# A minibinder for a DUF2441 domain-containing protein

The target was a DUF2441 domain-containing protein from Enterobacter asburiae.

Target sequence: MTTYYTVDRLGECRTGLEFTYQMLGIQISGTSEIFNVPVSRHGLRYVSMDVRNNNAMIEGIFEMVRAQHFPEKPTRFCCMFACESLEALNRCEQAMQQTSIRNIYSVEYAGAVHRGDMSLLASDGSLYEVQSRAMAYWMGETKDLYPDYVPRWEILIPLPVQLGELLL

Starting binder sequence: SFFLDFDGMDFDDMFDYFMYLFKNDKEKLTELLRSLPPDEREYYISVMDLYFKHFFGSEAAKAFAEFLAKFRQQ

Structure prediction before any mutation:
């Protein structure tokens, strides 16, 4: 029974809205095979993205590390992203320009979550450096990779989960 | 380091900005989409279309389809 905080950037949410996953069917090119994936809104952006996109490659490496070494942890492709405080939320949102609607909701959740440093998903570094950052992320650790490195702690809440009250 | 970089935004920020523009300034959205290389433009459109189909109601999905029809007519 912990209160977390999440942002509605699109102004589409309401108190009590249930975040749930959708099943996305991905047909494997040149075959009749369909790869069915449960996806959150975040997961939908990435599971069908061309891996030449750097963000897709980074997210893919993080998921491969999770699946292989931390299978009990919630996948980033099927979760709600939240923060443990309003201060943490503001730190995670600091890169966002003030061009979108920004509504903040509380979320009450009692189950197991993952706390990870989202700054570790930075797009720089070699393949092995990215893999090393993924290990740290799923271990709940951070790294001082360079002098201006600042951790941004996020919470992955497994779906389904219900939004609480609109706070701001 | 980013696939698309408008004013220092990464991909997720840019996608959210396009979603915001669809709700608030469709003329600006049209302008920005037309400024993109064709591969990037079509990627954003495809993800937005899937987003409306899977996470929004049928009315929102219809509104986006109508926007695309006008956009495609040049």
């Amino acid at each position: 029974m912990t209160t977390y905080y999440t942002v509605d950037r699109l102004g589409e949410c309401r108190t009590g809205l249930e975040f749930t996953y959708q099943m996305l069917g991905i047909q494997i090119s040149g075959t009749s095979e369909i790869f069915n994936v449960p996806v959150s809104r975040h997961g939908l952006r990435y599971v069908s993205m061309d891996v030449r996109n750097n963000n897709a490659m980074i997210e893919g490496i993080f998921e491969m590390v999770r699946a292989q070494h931390f299978p009990e942890k919630p996948t980033r492709f099927c979760c709600m992203f939240a923060c443990e405080s309003l201060e943490a939320l503001n730190r995670c949102e600091q890169a966002m320009q003030q061009t979108s609607i920004r509504n903040i909701y509380s979320v009450e959740y009692a189950g197991a979550v993952h706390r990870g440093d989202m700054s570790l998903l930075a797009s720089d570094g070699s393949l092995y450096e990215v893999q090393s950052r993924a290990m740290a992320y799923w271990m709940g650790e951070t790294k001082d990779l360079y002098p201006d490195y600042v951790p941004r702690w996020e919470i992955l809440i497994p779906l389904p989960v219900q939004l609480g009250e609109l706070l701001l | 380091s980013f696939f698309l970089d408008f004013d220092g935004m990464d991909f997720d920020d840019m996608f959210d900005y396009f979603m915001y523009l669809f709700k608030n300034d469709k003329e600006k959205l049209t302008e920005l989409l037309r400024s993109l290389p064709p591969d990037e433009r079509e990627y954003y459109i495809s993800v937005m279309d899937l987003y409306f189909k899977h996470f929004f109601g049928s009315e929102a999905a219809k509104a986006f389809a109508e926007f695309l029809a006008k956009f495609r007519q040049q």

All structures and outcomes described here were computed, and none was measured in an experiment.

## Binder positions 51, 50 and 12

The first round put methionine in place of Tyr51, on the binder's third helix, and the modelled interface improved. Tyrosine had lain against the target's Arg41, Leu44 and Arg45, hydrogen bonding to Arg45 and the backbone of Arg41. Methionine kept only the packing on Arg41, while the binder shifted and brought its Phe56 against that same arginine. The contacts alone do not explain the gain, though a flexible side chain may have let the helix settle better. This variant became the working design.

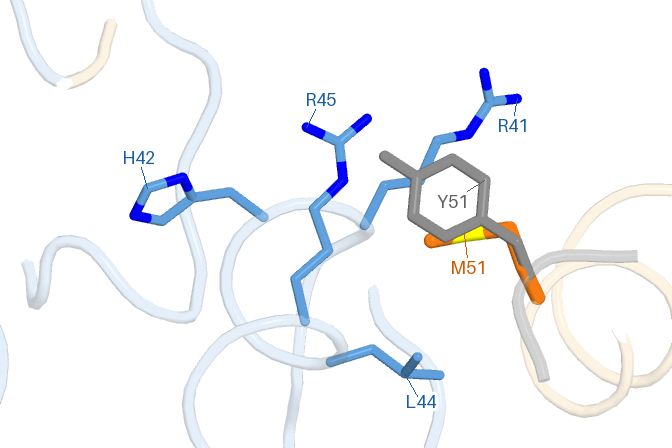
Methionine in place of Tyr51 near the target's Arg41, Leu44 and Arg45, with the old side chain gray, the new one orange and target residues blue. Each close-up shows one of several predicted models, with close polar atoms joined by dashes; the discussion ignores those that don't recur across predictions.

In round two, arginine in place of the binder's Leu50 scored far below the working design. Leucine had made a nonpolar contact with the target's Leu44, and with arginine the complex could not be modelled reliably. A long, charged side chain probably suited that greasy spot poorly, especially with target arginines nearby. Leu50 stayed.

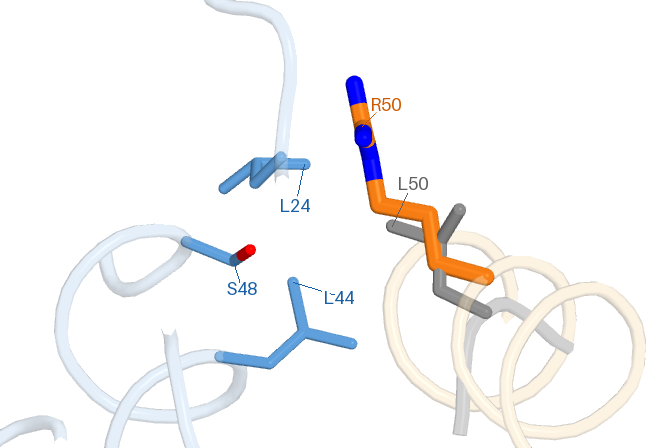
Arginine in place of Leu50, with the target's Leu24, Leu44 and Ser48.

Round three tried histidine in place of Asp12, on the binder's first helix, and predicted binding was greatly reduced. Aspartate had formed a salt bridge with the target's Arg45, and had both hydrogen bonded to and rested against Tyr46. The variant had no dependable placement on the target. Losing the negative charge beside Arg45 was a plausible cause, and the change was dropped.

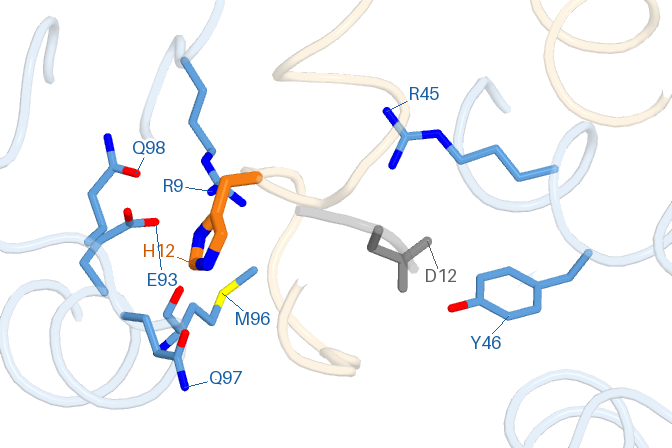
Histidine in place of Asp12, laid onto the earlier design's pose near the target's Arg9, Arg45 and Tyr46.

With glutamate in place of the binder's Met51, in round four, predicted affinity rose sharply. Where methionine had only leaned on the target's Arg41, glutamate packed against Arg41 and Leu44 and made salt bridges to both Arg41 and Arg45. Its carbon stem apparently supplied packing while its carboxylate answered two positive charges on one target helix. Elsewhere, the binder's Asp16 gained a salt bridge to Arg41, and Asp12 traded its Tyr46 contacts for a hydrogen bond to the target's His42. Glu51 was carried forward.

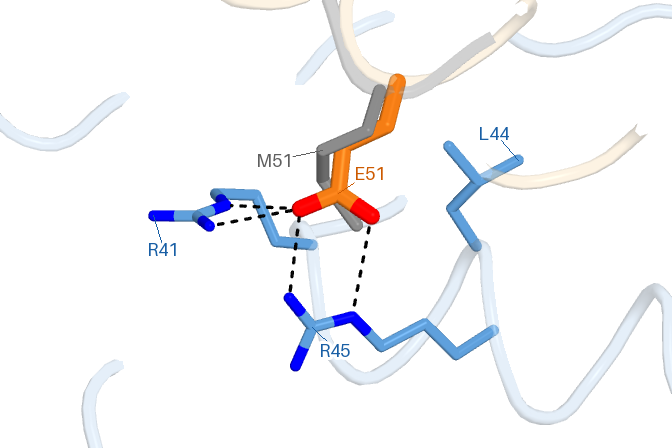
Glutamate in place of Met51, with the target's Arg41, Leu44 and Arg45.

## Helix 1, the loop before it, and helix 3

Round five placed lysine at the binder's loop position Asp7, and predicted binding was essentially unchanged. Aspartate had only grazed the target's Gln98, and lysine found no lasting partner. Although the binder moved, reversing this charge seemed to matter little so far out on the rim. The working design kept Asp7.

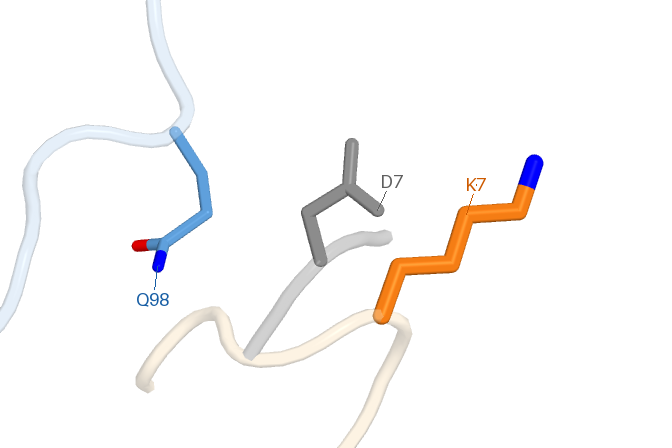
Lysine in place of Asp7, with the target's Gln98.

Leucine in place of Phe11, on the binder's first helix, came out ahead in the prediction in round six. Phenylalanine had packed against the target's Tyr46 and Met49. Leucine held both contacts, added Arg45 and gained a backbone hydrogen bond to Tyr46. The binder's Val47 and Phe56 also picked up packing on the target's Leu44 and Glu12, respectively, while Phe55 lost touch with Leu44. The smaller hydrophobic side chain may have fitted this patch more closely, and it joined the working design.

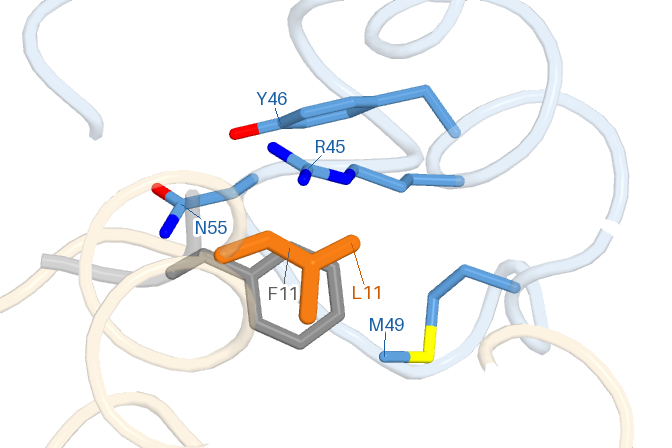
Leucine in place of Phe11, with the target's Arg45, Tyr46, Met49 and Asn55.

In round seven, serine replaced the binder's Glu51 and the modelled interface deteriorated. Both salt bridges disappeared, and serine merely brushed the target's Arg41 and Leu44. Short and neutral, it seemed to offer neither the reach nor the charge of glutamate, which was retained.

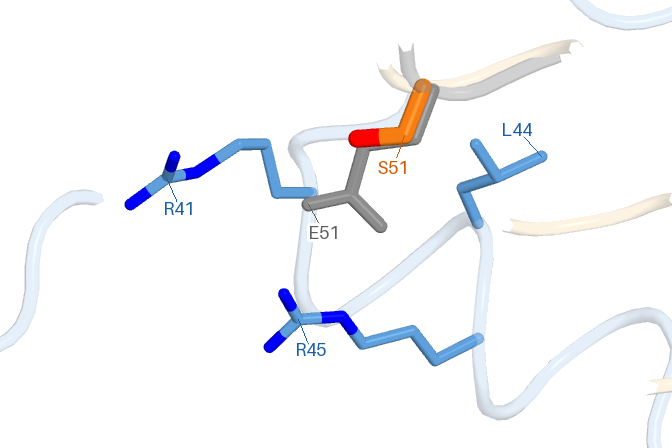
Serine in place of Glu51, with the target's Arg41, Leu44 and Arg45.

Round eight introduced tyrosine in place of Asp16, on the binder's first helix, and predicted affinity fell steeply. Aspartate had bridged three target arginines at once: Arg9 from a loop, and Arg41 and Arg45 from a helix. With tyrosine, no trustworthy arrangement of the complex emerged. A bulky neutral ring presumably could not stand in for a charge at the centre of that cluster, and it was discarded.

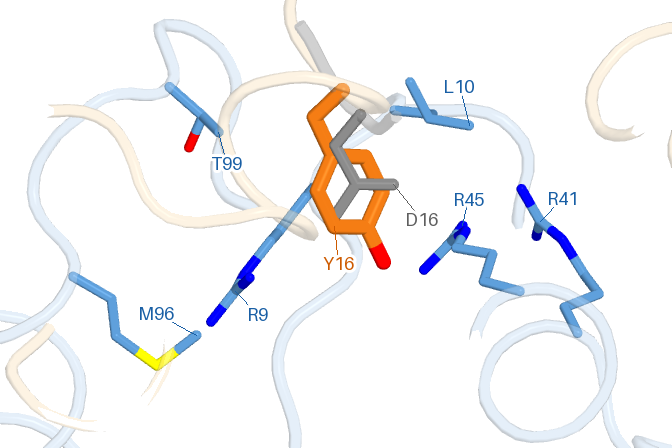
Tyrosine in place of Asp16, with target residues including Arg9, Arg41 and Arg45.

Leucine in place of the same Asp16 also scored far below the working design, in round nine. It packed against the target's Arg9 and Leu10, but all three salt bridges were gone. The binder shifted, losing Leu11's backbone hydrogen bond and Asp12's packing on the target's His42. Because leucine is fairly close to aspartate in shape, the result pointed to charge more than bulk. Asp16 remained.

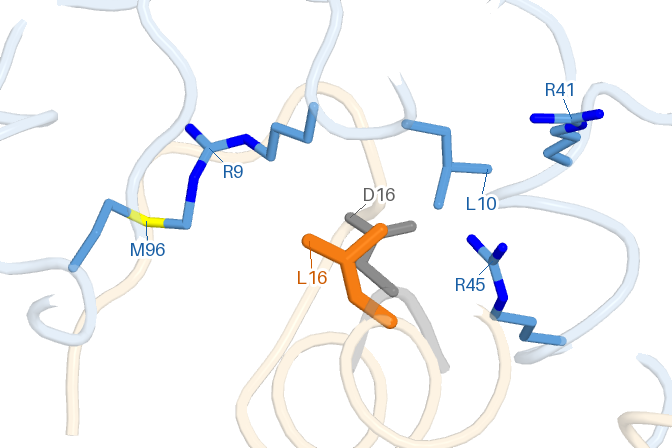
Leucine in place of Asp16, with the target's Arg9, Leu10, Arg41 and Arg45.

Round ten returned to histidine in place of the binder's Asp12, now alongside Leu11 and Glu51, and predicted binding was reduced. This time the complex could be modelled. Histidine kept aspartate's hydrogen bond to the target's His42 and its packing on His42 and Tyr46, and added backbone hydrogen bonds to Arg45 and Tyr46. However, the salt bridge to Arg45 became a plain hydrogen bond, and in the shifted pose the binder's Leu11 came away from Arg45. The extra hydrogen bonds apparently did not make up for the charge, so Asp12 was kept.

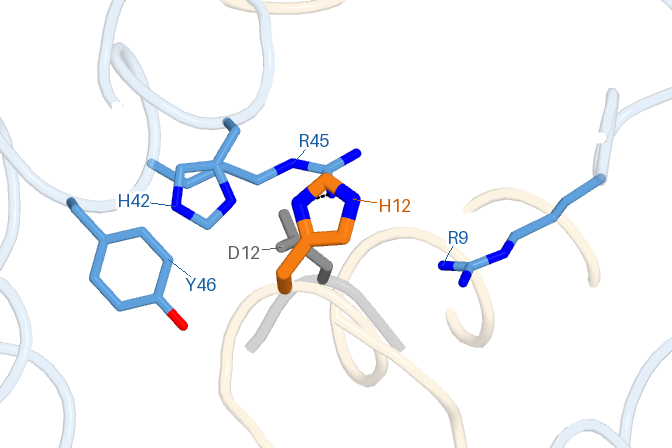
Histidine in place of Asp12, with the target's Arg9, His42, Arg45 and Tyr46.

In round eleven, lysine in place of the binder's Glu51 came out far behind in the prediction. No credible pose was found, so its contacts could not be read. The change put a positive charge where glutamate had paired with the target's Arg41 and Arg45, making repulsion a likely explanation. It was not adopted.

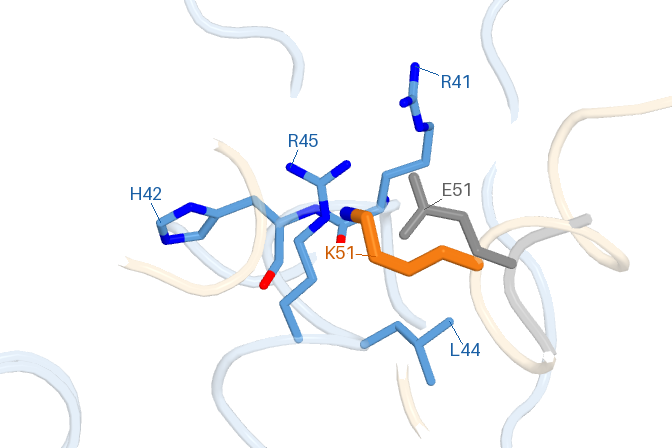
Lysine in place of Glu51, laid onto the earlier design's pose near the target's Arg41, Leu44 and Arg45.

Round twelve put phenylalanine in place of Asp10, in the loop before the binder's first helix, and predicted affinity fell. Aspartate had been in only faint contact with the target's Tyr46 and Asn55, and the ring made no consistent contact. The binder moved, gaining a few contacts nearby but losing Leu11's backbone hydrogen bond and Met19's packing on the target's Leu10. The cost may have been indirect, through the positioning of the helix. Asp10 stayed.

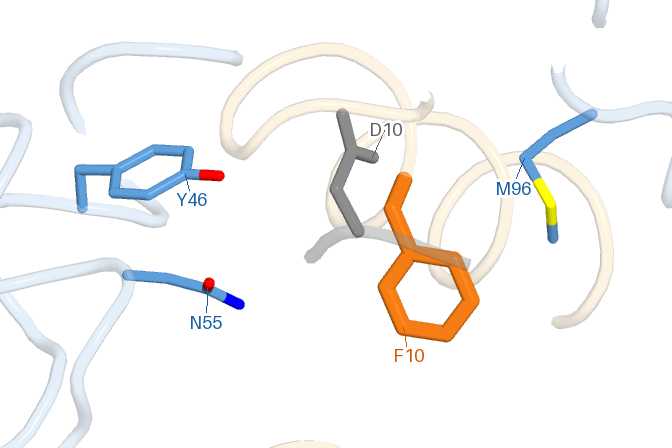
Phenylalanine in place of Asp10, with the target's Tyr46, Asn55 and Met96.

The modelled interface deteriorated with arginine in place of the binder's Leu11, in round thirteen. Arginine still lay against the target's Met49 and reached Asn53 with a hydrogen bond, but gave up leucine's contacts with Arg45 and Tyr46. As the pose changed, the binder's Val47 also left the target's Leu44. A compact nonpolar group seemed a better match here than a long cation beside Arg45, and Leu11 was retained.

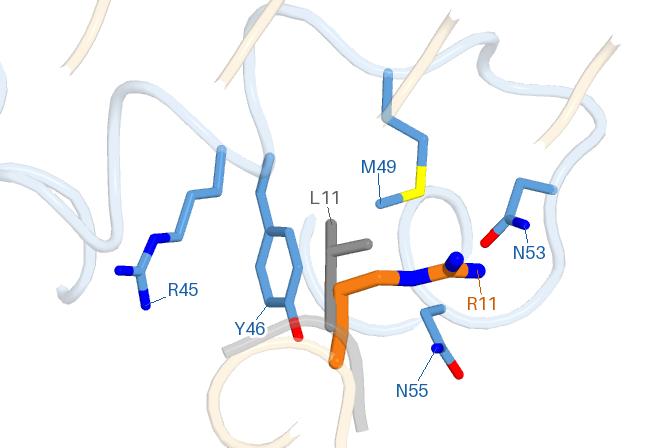
Arginine in place of Leu11, with the target's Arg45, Tyr46, Met49 and Asn53.

## The faces of helices 1 and 3

Valine in place of the binder's Glu51, in round fourteen, scored far below the working design. The model could not place this variant with any certainty. Valine cannot form glutamate's salt bridges to the target's Arg41 and Arg45, but neither could serine, which had cost less. Its branching next to the backbone, which helices tolerate poorly, may have added to the penalty. The change was set aside.

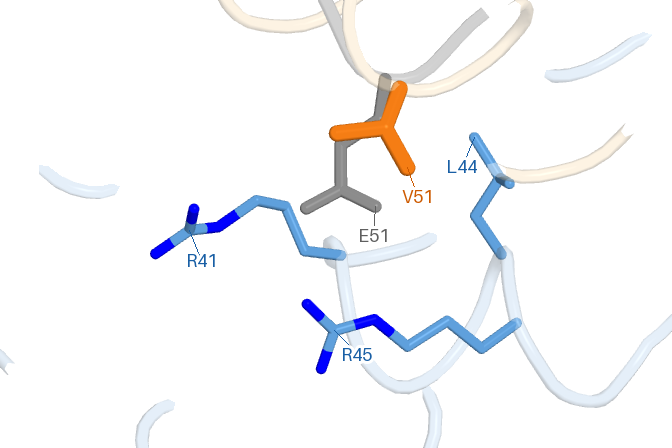
Valine in place of Glu51, with the target's Arg41, Leu44 and Arg45.

Round fifteen tried glutamate in place of the binder's Asp12, and predicted binding was greatly reduced. The salt bridge to the target's Arg45 and the contacts with His42 survived, while packing moved from Tyr46 to Arg45. The binder shifted, however: Leu11 lost its Arg45 packing and backbone hydrogen bond, and Asp16 lost its bridge to Arg41. One extra methylene seemed enough to push the neighbours out of position, suggesting that this site needed a particular length as well as charge. Aspartate stayed.

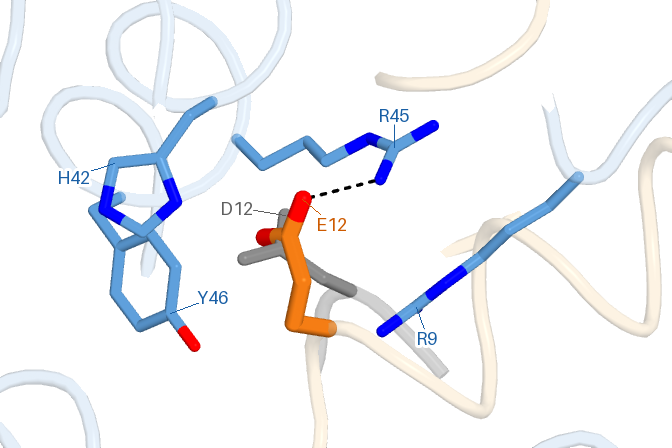
Glutamate in place of Asp12, with the target's Arg9, His42, Arg45 and Tyr46.

In round sixteen, glycine replaced the binder's Asp16 and predicted affinity dropped by a wide margin. The three salt bridges gave way to glancing contact with the target's Leu10 and Arg45, and the displaced binder lost Leu11's backbone hydrogen bond and Val47's packing on Leu44. Glycine may also have loosened the helix. With large, medium and absent side chains all far behind, the missing carboxylate was the likeliest common cause. Asp16 was kept.

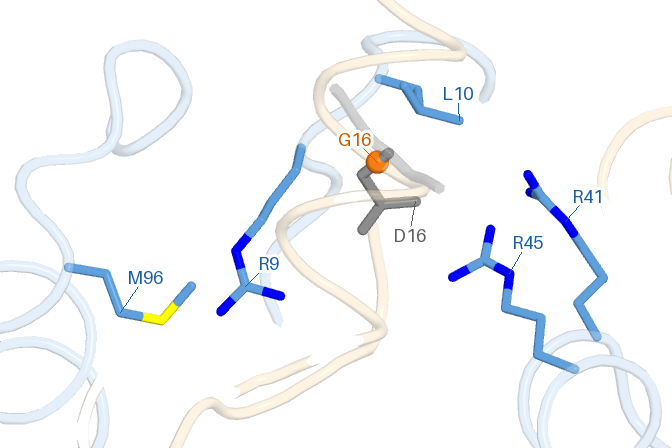
Glycine in place of Asp16, with the target's Arg9, Leu10, Arg41 and Arg45.

Glutamine in place of the binder's Glu51 came out behind in the prediction in round seventeen. It packed on the target's Leu44 and hydrogen bonded to Arg45, but made no salt bridges and lost Arg41. Since glutamine has nearly the shape of glutamate, this was the clearest sign that the charge itself mattered here. The working design kept Glu51.

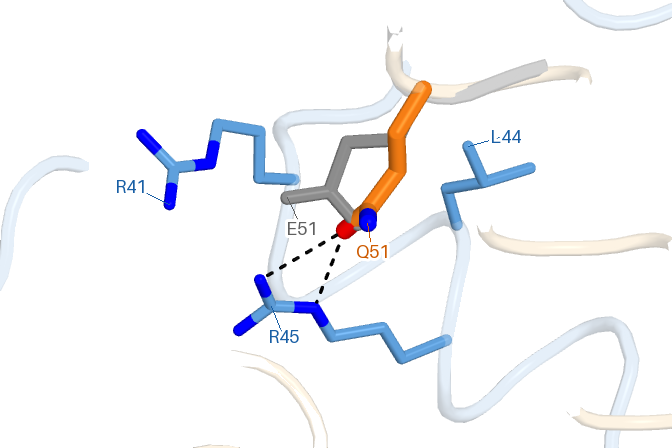
Glutamine in place of Glu51, with the target's Arg41, Leu44 and Arg45.

Round eighteen put phenylalanine in place of His54, on the binder's third helix, and the modelled interface improved. Both residues packed against Gln22, on a target strand, and made a backbone hydrogen bond to it. The only other difference was that the binder's Asp13 lost contact with the target's Met96, so the contacts do not account for the gain. A larger, less polar ring may simply have covered the surface better. Phe54 was adopted.

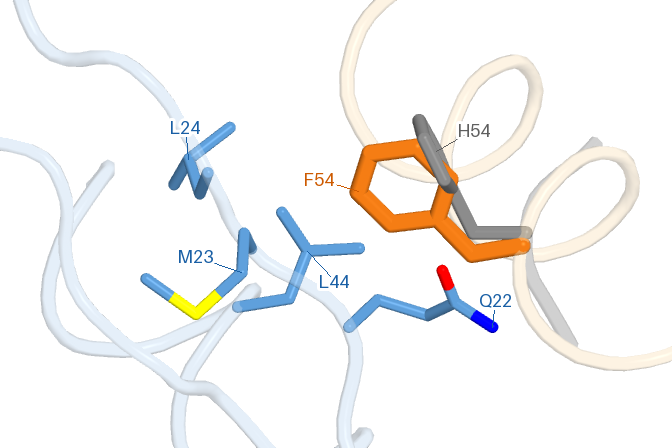
Phenylalanine in place of His54, with the target's Gln22, Met23, Leu24 and Leu44.

## What this target wants from a binder

The best design overall carried Leu11, Glu51 and Phe54. It scored far above the starting binder, and its interface was predicted with confidence.

Final binder sequence: SFFLDFDGMDLDDMFDYFMYLFKNDKEKLTELLRSLPPDEREYYISVMDLEFKFFFGSEAAKAFAEFLAKFRQQ

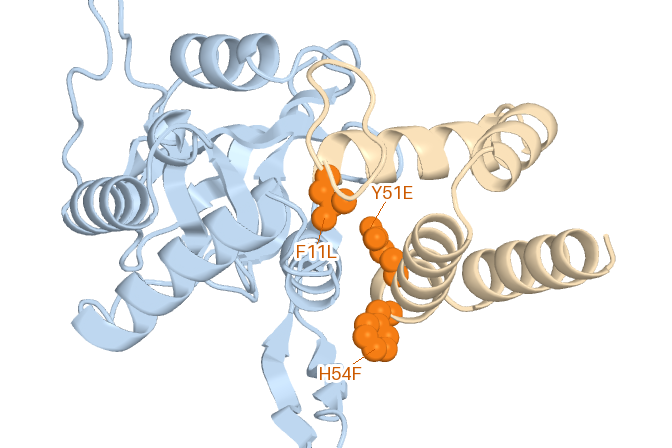
The whole final complex, with the target pale blue, the binder pale orange and the side chains that differ from the start as orange spheres.

Above all, the predictions favored well-placed negative charges facing the target's Arg9, Arg41 and Arg45. On the binder, Asp16 bridged all three, Glu51 paired with Arg41 and Arg45, and Asp12 joined Arg45 to His42. Length counted too, with the short aspartate strongly preferred over glutamate at position 12.

Around those charges, the predictions favored nonpolar side chains: leucine at binder position 11 against the target's Arg45, Tyr46 and Met49, leucine at 50 against Leu44, and phenylalanine at 54 against Gln22. The binder's Phe15, Met19, Tyr43, Val47, Phe55 and Phe56 supplied further packing, although they were never varied.

The predictions argued against positive charge at binder positions 11, 50 and 51, against giving up the carboxylates at 12, 16 and 51, and against an aromatic ring at loop position 10. Only position 7, on the rim, took a charge reversal without a predicted cost.